# Side-chain preferences at an antibody interface with a KTSC domain

The target was a KTSC domain-containing protein from Pseudomonadota, represented by this sequence: MRAHRFPQSSMIARIGYDEETGILSISFHDTGKYLYYDVPVALFEEFCRAPSAGTFFNARIKDDFRCRRDPERRRFGPNA

The starting binder was an antibody Fv: VH: QITLKESGPTLVKPTQTLTLTCTFSGFPLDTGIIKISWIRQPPGKALEWLASIDAIDSKNYNPSLKSRLTVTKDTSKNQVVLTMTNMDPVDTATYYCARTGKHGFDYWGQGTLVTVSS VL: DIQMTQSPSSLSTSVGDRVTITCRASQDIDDILAWYQQKPGKAPKLLIYDADKLQSGVASRFSGSGSGTDFTFTISSLQPEDVATYFCQQDYALPFTFGQGTKLEIK

The predicted pose of the binder on its target:
């Protein structure tokens, strides 16, 4: 599991990535946590380096990957 | 029209390296959401995902086979190449390349049967 | 790895009958499950994605349902061209995994 915070972003608080499953998590300030499926690890690495997390999300993530709201009561870590 | 086609040898000997080429058309491999994937099916058995590669050269391998697999691409030729080392008779299968879209493996090649035998 | 278990392994029935095939995931995969049809000597064809969404160009007699771990695939009225093996597949997490298949035949 890798994580990255965006202290300057008004939209996105942090992102997390599970290299074993290919699942990207995004914690939005206003709407909570969402999971994006089958996301390339290289795209996560670009996201971490983005000058604007919100701009990157809208251009490269938002409409390109399956997205589900993170369910409550999630298990710790990758799939067991 | 979207098409994919596998090419390569149909017979390899144990310990040899298998190299398969997927040639695709009708779509560009130019975004991070579209991938070319390799999937195999032993006769009468379940499909097994092997590897995927996308436009930004992000690669994923089935961890059970990762040490034996390499996937590369040549986007100027619309080709993806799978290499699998140290072939064994249990690796006898039909090998498919498929497009991985937003909603799964939405287009498949016809497959190529690879027999591993002495 | 997420294991996908299908049942039945084979099924023989008549044209016009309702066909039901089930798939169970070894862990919660939300609704991120696909169903494929594979005719002998051919590649799989995607029929259903996200458990219940019909792929473009696929006949409406095919449908799917379920979420979590238990999923169902239905053919509302079996046609002769539906003779095939049907597979579920989870798209939830790497490595992507498939069910062992259900071979469907006509009596």
């Amino acid at each position: 599991m890798r994580a990255h915070r965006f202290p300057q972003s008004s939209m996105i608080a942090r992102i997390g990535y599970d290299e074993e499953t290919g699942i990207l998590s995004i914690s939005f300030h206003d709407t909570g946590k969402y999971l994006y499926y089958d996301v390339p690890v290289a795209l996560f690495e670009e996201f971490c380096r983005a000058p604007s997390a919100g701009t990157f999300f809208n251009a490269r993530i938002k409409d390109d990957f399956r997205c589900r709201r993170d369910p409550e009561r999630r298990r710790f870590g990758p799939n067991a | 029209q979207i098409t994919l086609k596998e090419s390569g040898p149909t017979l390899v000997k144990p310990t040899q390296t298998l190299t398969l080429t997927c040639t695709f058309s009708g779509f560009p491999l130019d975004t991070g959401i579209i991938k070319i994937s390799w999937i195999r099916q032993p006769p009468g058995k379940a499909l097994e995902w092997l590897a995927s590669i996308d436009a930004i050269d992000s690669k994923n391998y089935n961890p059970s086979l990762k040490s034996r697999l390499t996937v590369t691409k040549d986007t100027s030729k619309n080709q993806v190449v799978l290499t699998m080392t140290n072939m064994d008779p249990v690796d006898t299968a039909t090998y498919y390349c498929a497009r991985t879209g937003k909603h799964g493996f939405d287009y498949w090649g016809q497959g190529t049967l690879v027999t591993v035998s002495s | 790895d997420i294991q996908m278990t299908q049942s039945p392994s084979s099924l023989s029935t008549s044209v016009g009958d309702r066909v039901t095939i089930t798939c169970r995931a070894s862990q919660d995969i939300d609704d991120i499950l696909a169903w494929y049809q594979q005719k002998p000597g051919k590649a799989p064809k995607l029929l259903i994605y996200d458990a219940d969404k019909l792929q473009s160009g696929v006949a409406s007699r095919f449908s799917g349902s379920g979420s979590g771990t238990d999923f169902t695939f239905t053919i509302s009225s079996l046609q002769p061209e539906d003779v095939a093996t049907y597979f579920c597949q989870q798209d939830y997490a790497l490595p992507f995994t498939f069910g062992q298949g259900t071979k469907l035949e006509i009596k």

In the starting model, the heavy chain lay against target residues D38, P40 to L43 and D63 to R66. The light chain covered T21, I23, Y37 and D38 and set acidic side chains against R66 and R68. Numbering is sequential along each chain rather than by an antibody scheme, and residues without a chain label belong to the target.

All structures and effects on binding described here were computed, not measured. Each mutant was made from, and compared with, the best design up to that point, called the reference.

## The third CDR loops at R66 and T21

Heavy-chain H103D replaced a CDR-H3 histidine that only grazed R66. The mutation was predicted to be very harmful. The mutant could not be placed reliably on the target, so no contacts were available to explain the loss. A nearby arginine was evidently not enough to make an acid suitable here.

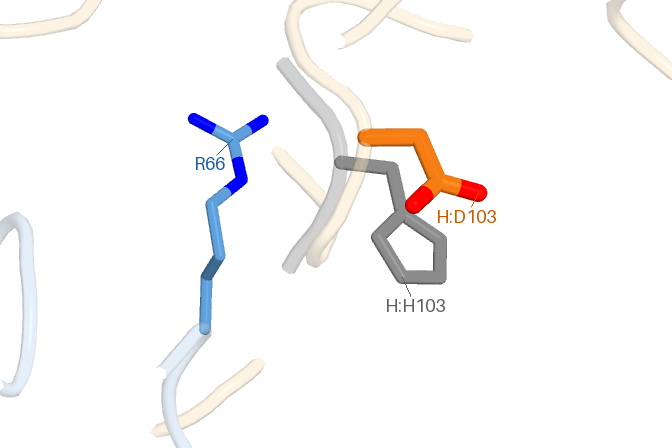
Heavy-chain H103D beside target R66, with the old side chain in gray, the new one in orange and the target in blue. Dashes in these pictures mark polar contacts in a single prediction; only those that persist from model to model count as bonds in the text.

In CDR-L3, light-chain A93Y changed an alanine that rested against T21. This mutant came out far behind in the prediction, and its binding geometry was uncertain. The neighbouring light-chain L94 formed a backbone-to-backbone hydrogen bond with T21 in the reference, so the loop may have run too close to the target to admit a ring.

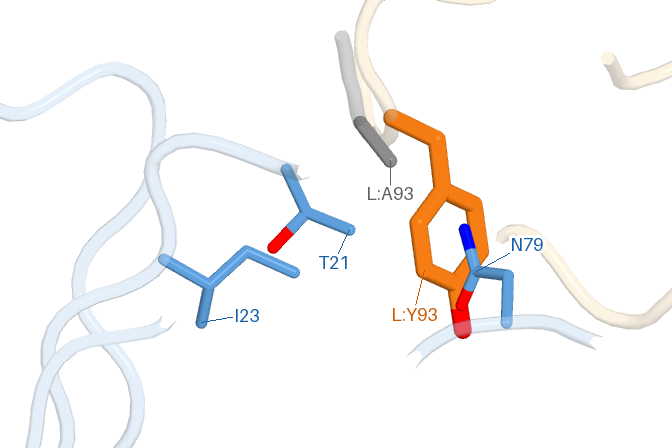
Light-chain A93Y, superimposed on the reference pose, with target T21, I23 and N79.

Heavy-chain H103Y substituted tyrosine for the histidine at the fringe of R66. It outperformed the starting design in silico and became the reference. The tyrosine packed against R66, and its backbone hydrogen-bonded to that residue. An aromatic ring offers arginine a broad surface that aspartate lacks, which could account for both results at this position.

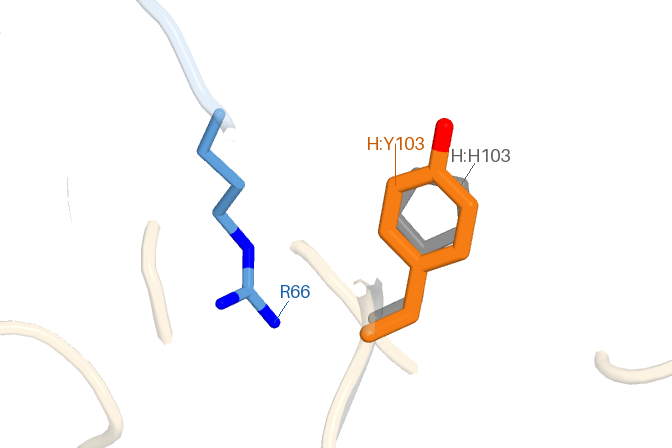
Heavy-chain H103Y next to target R66.

## CDR-H2 and the P40 to L43 patch

Heavy-chain I56L altered a side chain in contact with the helical residues A42 and L43. The mutant came out ahead in the prediction and was carried forward. Leucine kept both contacts, while heavy-chain S58 gained a hydrogen bond to the A42 backbone. Moving the side-chain branch away from the main chain may have let the loop settle better against the helix.

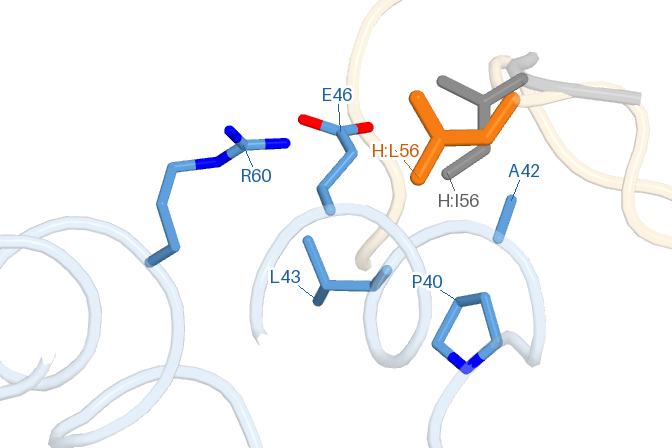
Heavy-chain I56L among target P40, A42, L43, E46 and R60.

Heavy-chain D54W+T100S replaced an aspartate lying against P40 and a CDR-H3 threonine that scarcely reached D38. The pair was predicted to be helpful, and both mutations entered the reference. Tryptophan packed against P40, whereas serine made no persistent target contact. Heavy-chain I33 gained contact with F65, and heavy-chain Y103 lost its backbone hydrogen bond to R66. An aromatic face plausibly suited proline better than a carboxylate did, especially near the acidic D38, but neither mutation was tested alone.

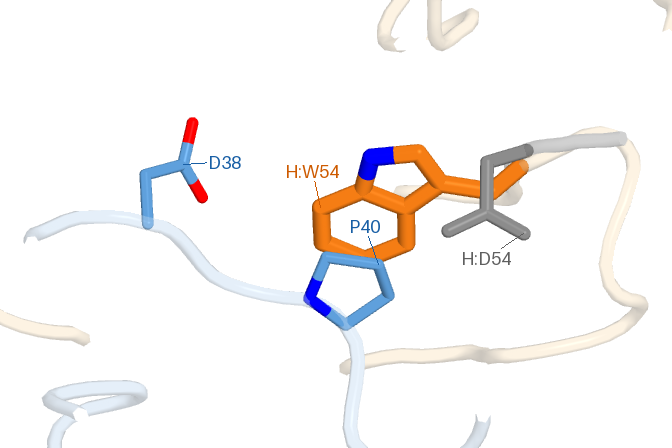
Heavy-chain D54W with target D38 and P40.

## Packing around T21, Y37, D38 and P40

Light-chain Y92I exchanged a CDR-L3 tyrosine that touched I23 and Y37. It was predicted to be harmless but offered no advantage, and the reference kept tyrosine. Isoleucine retained Y37 and met F76 instead of I23, perhaps trading one hydrophobic contact for another of similar value.

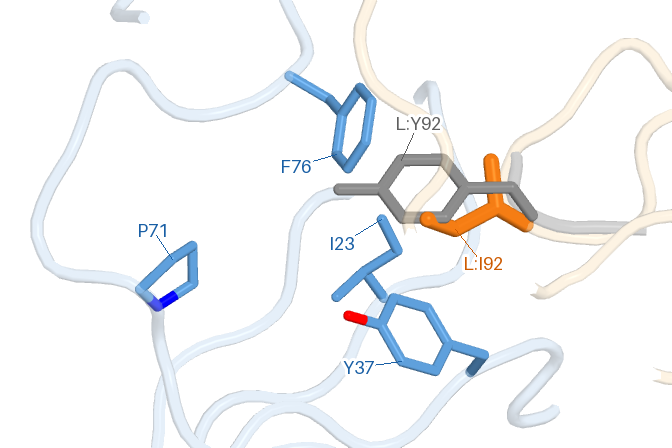
Light-chain Y92I amid target I23, Y37, P71 and F76.

Heavy-chain W54Y + light-chain I32F changed the tryptophan on P40 together with a CDR-L1 isoleucine that contacted Y37, R66 and R68. The combination underperformed in silico and was set aside. Both new rings kept their predecessors' partners, and the tyrosine added a hydrogen bond to D38. Light-chain D30 gained a salt bridge with R68, heavy-chain K102 gained packing against R66, and light-chain D91 exchanged its packing there for a backbone hydrogen bond. These additions did not explain the decline, which could not be assigned to either mutation.

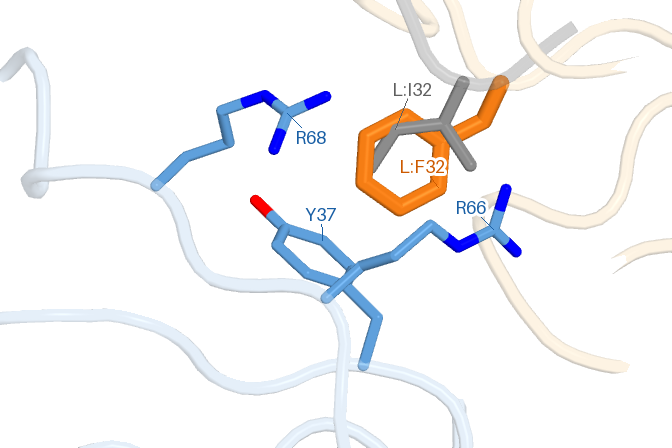
Light-chain I32F facing target Y37, R66 and R68.

Light-chain A93N put an amide in place of the alanine against T21. The mutant came out behind in the prediction, although asparagine still touched T21. Together with the larger penalty for tyrosine, this suggested a confined space best filled by a small side chain.

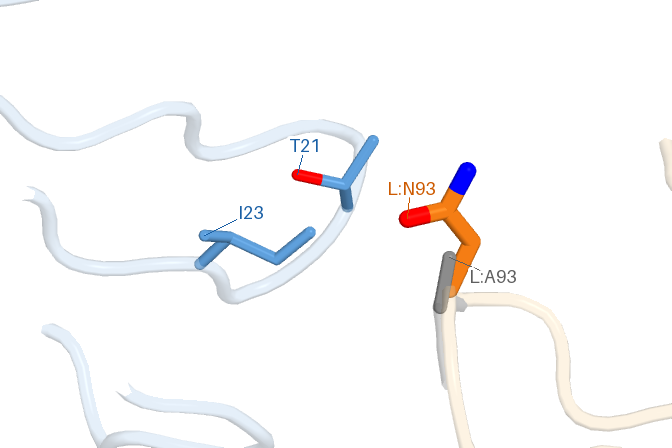
Light-chain A93N near target T21 and I23.

Heavy-chain W54F reduced the size of the ring covering P40. The prediction put it level with the reference, so tryptophan stayed. Phenylalanine also lay against P40, implying that a single aromatic ring could supply the useful packing.

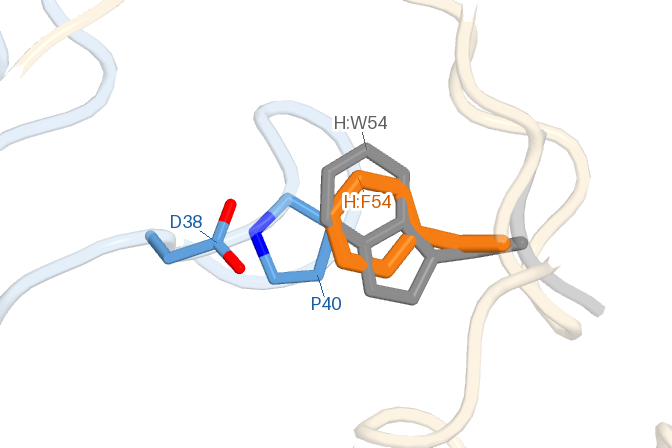
Heavy-chain W54F alongside target D38 and P40.

Light-chain F96L replaced the CDR-L3 phenylalanine that leaned on D38. This mutation was predicted to be harmful. Leucine maintained no consistent contact with the target, probably because it lacked the reach and flat face of the ring.

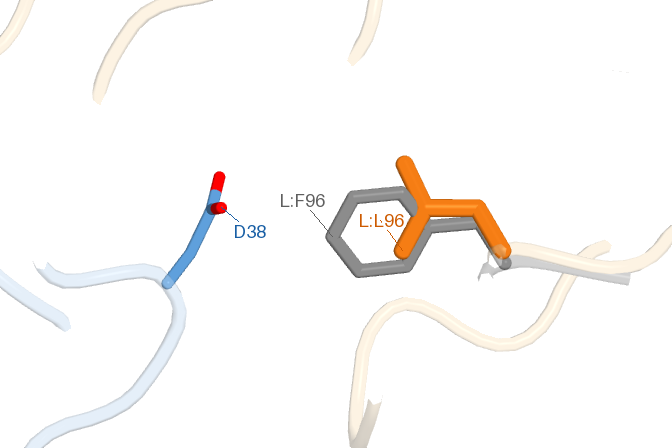
Light-chain F96L opposite target D38.

## The charged surface at D38 and from D63 to R74

Heavy-chain W54F + light-chain D30W combined the smaller ring at P40 with replacement of a CDR-L1 aspartate, which in the reference touched R68 and formed a salt bridge with R74. The mutant fell behind in the prediction. Phenylalanine stayed on P40, and the new tryptophan spread across R68, R69, D70 and P71. Because heavy-chain W54F alone had been neutral, the light-chain mutation was the likely cause; its wider contact apparently did not repay the lost charge pairing.

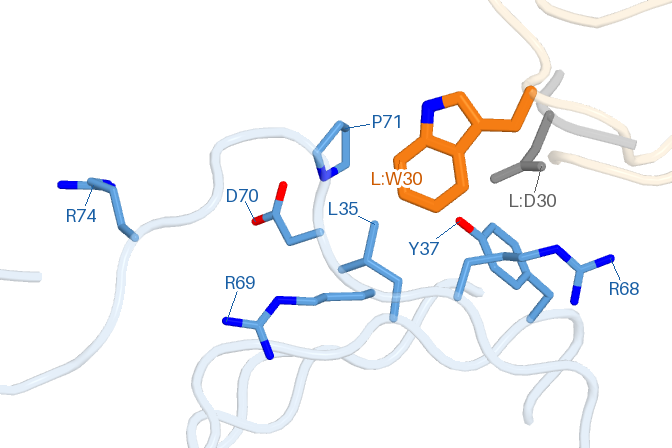
Light-chain D30W with target residues including R68, R69, D70, P71 and R74.

Heavy-chain K35H exchanged the CDR-H1 lysine that formed a salt bridge with D38. It underperformed severely in silico, and no dependable model of the complex emerged. Histidine is shorter than lysine and mostly uncharged at neutral pH, so it probably could not sustain the ion pair.

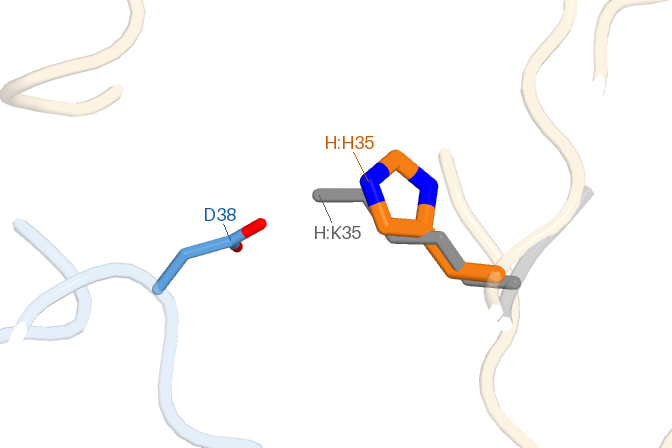
Heavy-chain K35H, overlaid on the reference pose, with target D38.

Heavy-chain G104Q + light-chain I32Q introduced glutamine at a CDR-H3 glycine that brushed R66 and at the isoleucine spanning Y37, R66 and R68. The pair was predicted to be strongly harmful. The heavy-chain glutamine hydrogen-bonded to D38, but the light-chain glutamine kept only Y37. Heavy-chain K102 lost its hydrogen bonds with D63 and R66 and its contact with F65, though it gained packing against R66, and light-chain D30 gained a salt bridge with R68. Either a displaced CDR-H3 or poorer light-chain packing could have been responsible, and this mutant did not separate them.

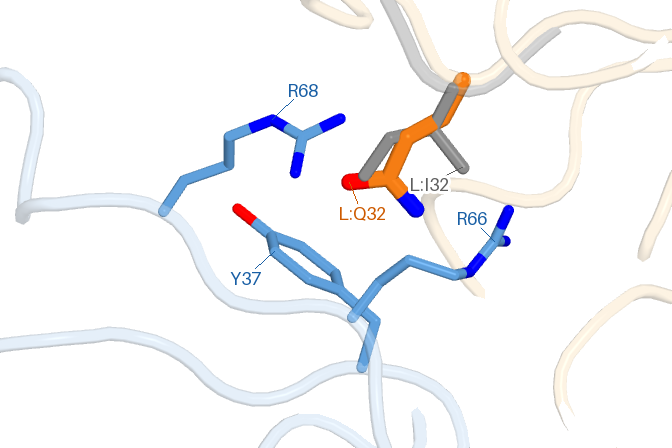
Light-chain I32Q beside target Y37, R66 and R68.

Heavy-chain I33F enlarged a CDR-H1 residue that sat against D64 and F65. It performed about as well as the reference in silico and was not retained. Phenylalanine met the same partners, suggesting room for a ring but little further surface to gain.

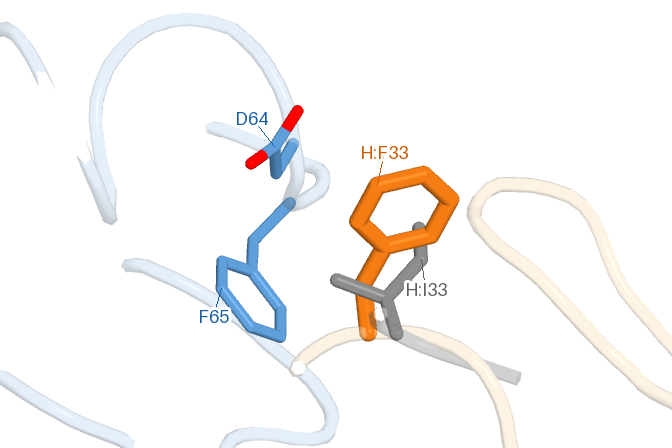
Heavy-chain I33F next to target D64 and F65.

Light-chain D30W+F96K replaced both the aspartate engaging R68 and R74 and the phenylalanine on D38. This mutant came out behind in the prediction by a wide margin. Tryptophan contacted R68 and P71 without the R74 salt bridge, while lysine formed a salt bridge with D38. The deficit exceeded that of the earlier mutant carrying light-chain D30W, which implicated the lysine without isolating it. Burying another positive charge where heavy-chain K35 already paired with D38 may have been costly.

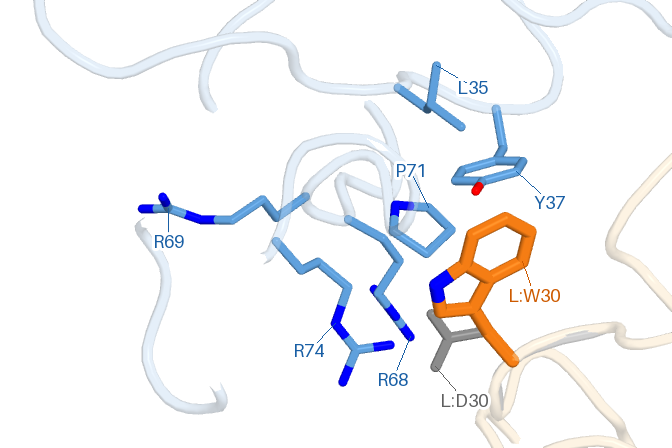
Light-chain D30W among target L35, Y37, R68, R69, P71 and R74.

## The interface as a whole

The best design carried heavy-chain D54W+I56L+T100S+H103Y with an unchanged light chain. It far outperformed the starting design in silico, and its interface was predicted with confidence.

Its sequence was: VH: QITLKESGPTLVKPTQTLTLTCTFSGFPLDTGIIKISWIRQPPGKALEWLASIWALDSKNYNPSLKSRLTVTKDTSKNQVVLTMTNMDPVDTATYYCARSGKYGFDYWGQGTLVTVSS VL: DIQMTQSPSSLSTSVGDRVTITCRASQDIDDILAWYQQKPGKAPKLLIYDADKLQSGVASRFSGSGSGTDFTFTISSLQPEDVATYFCQQDYALPFTFGQGTKLEIK

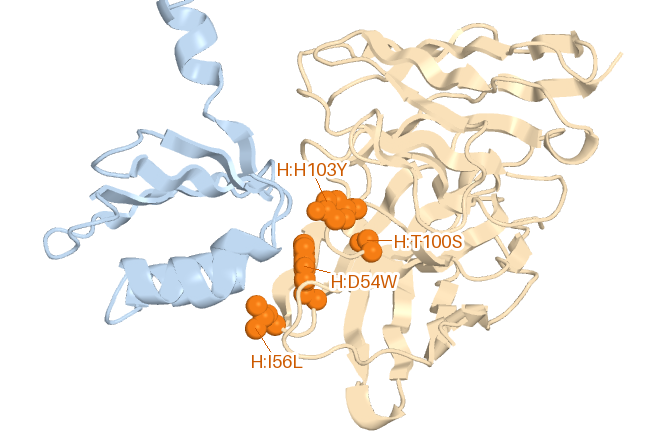
The whole final complex, with the target in pale blue, the binder in pale orange and side chains differing from the start as orange spheres.

In the heavy chain, the predictions favored lysine at 35 opposite D38, tryptophan or phenylalanine at 54 over P40, and leucine at 56 against A42 and L43. Tyrosine was preferred at 103, although its initial hydrogen bond did not persist, and either isoleucine or phenylalanine served at 33. Heavy-chain S58 and K102 supplied hydrogen bonds to the target backbone but were never varied.

In the light chain, the favored arrangement met R66, R68 and R74 with aspartates at 30, 31, 50 and 91, of which only the first was probed. It also kept isoleucine at 32, tyrosine or isoleucine at 92, a small residue at 93 and phenylalanine at 96.

The predictions argued against an acid at heavy-chain 103, histidine at heavy-chain 35, bulk at light-chain 93 and removal of the ring at light-chain 96. On the less direct evidence of paired mutations, they also disfavored tryptophan at light-chain 30 and the replacements tried for light-chain I32 and heavy-chain G104. Overall, they favored refining nonpolar packing while preserving the existing salt bridges and backbone contacts.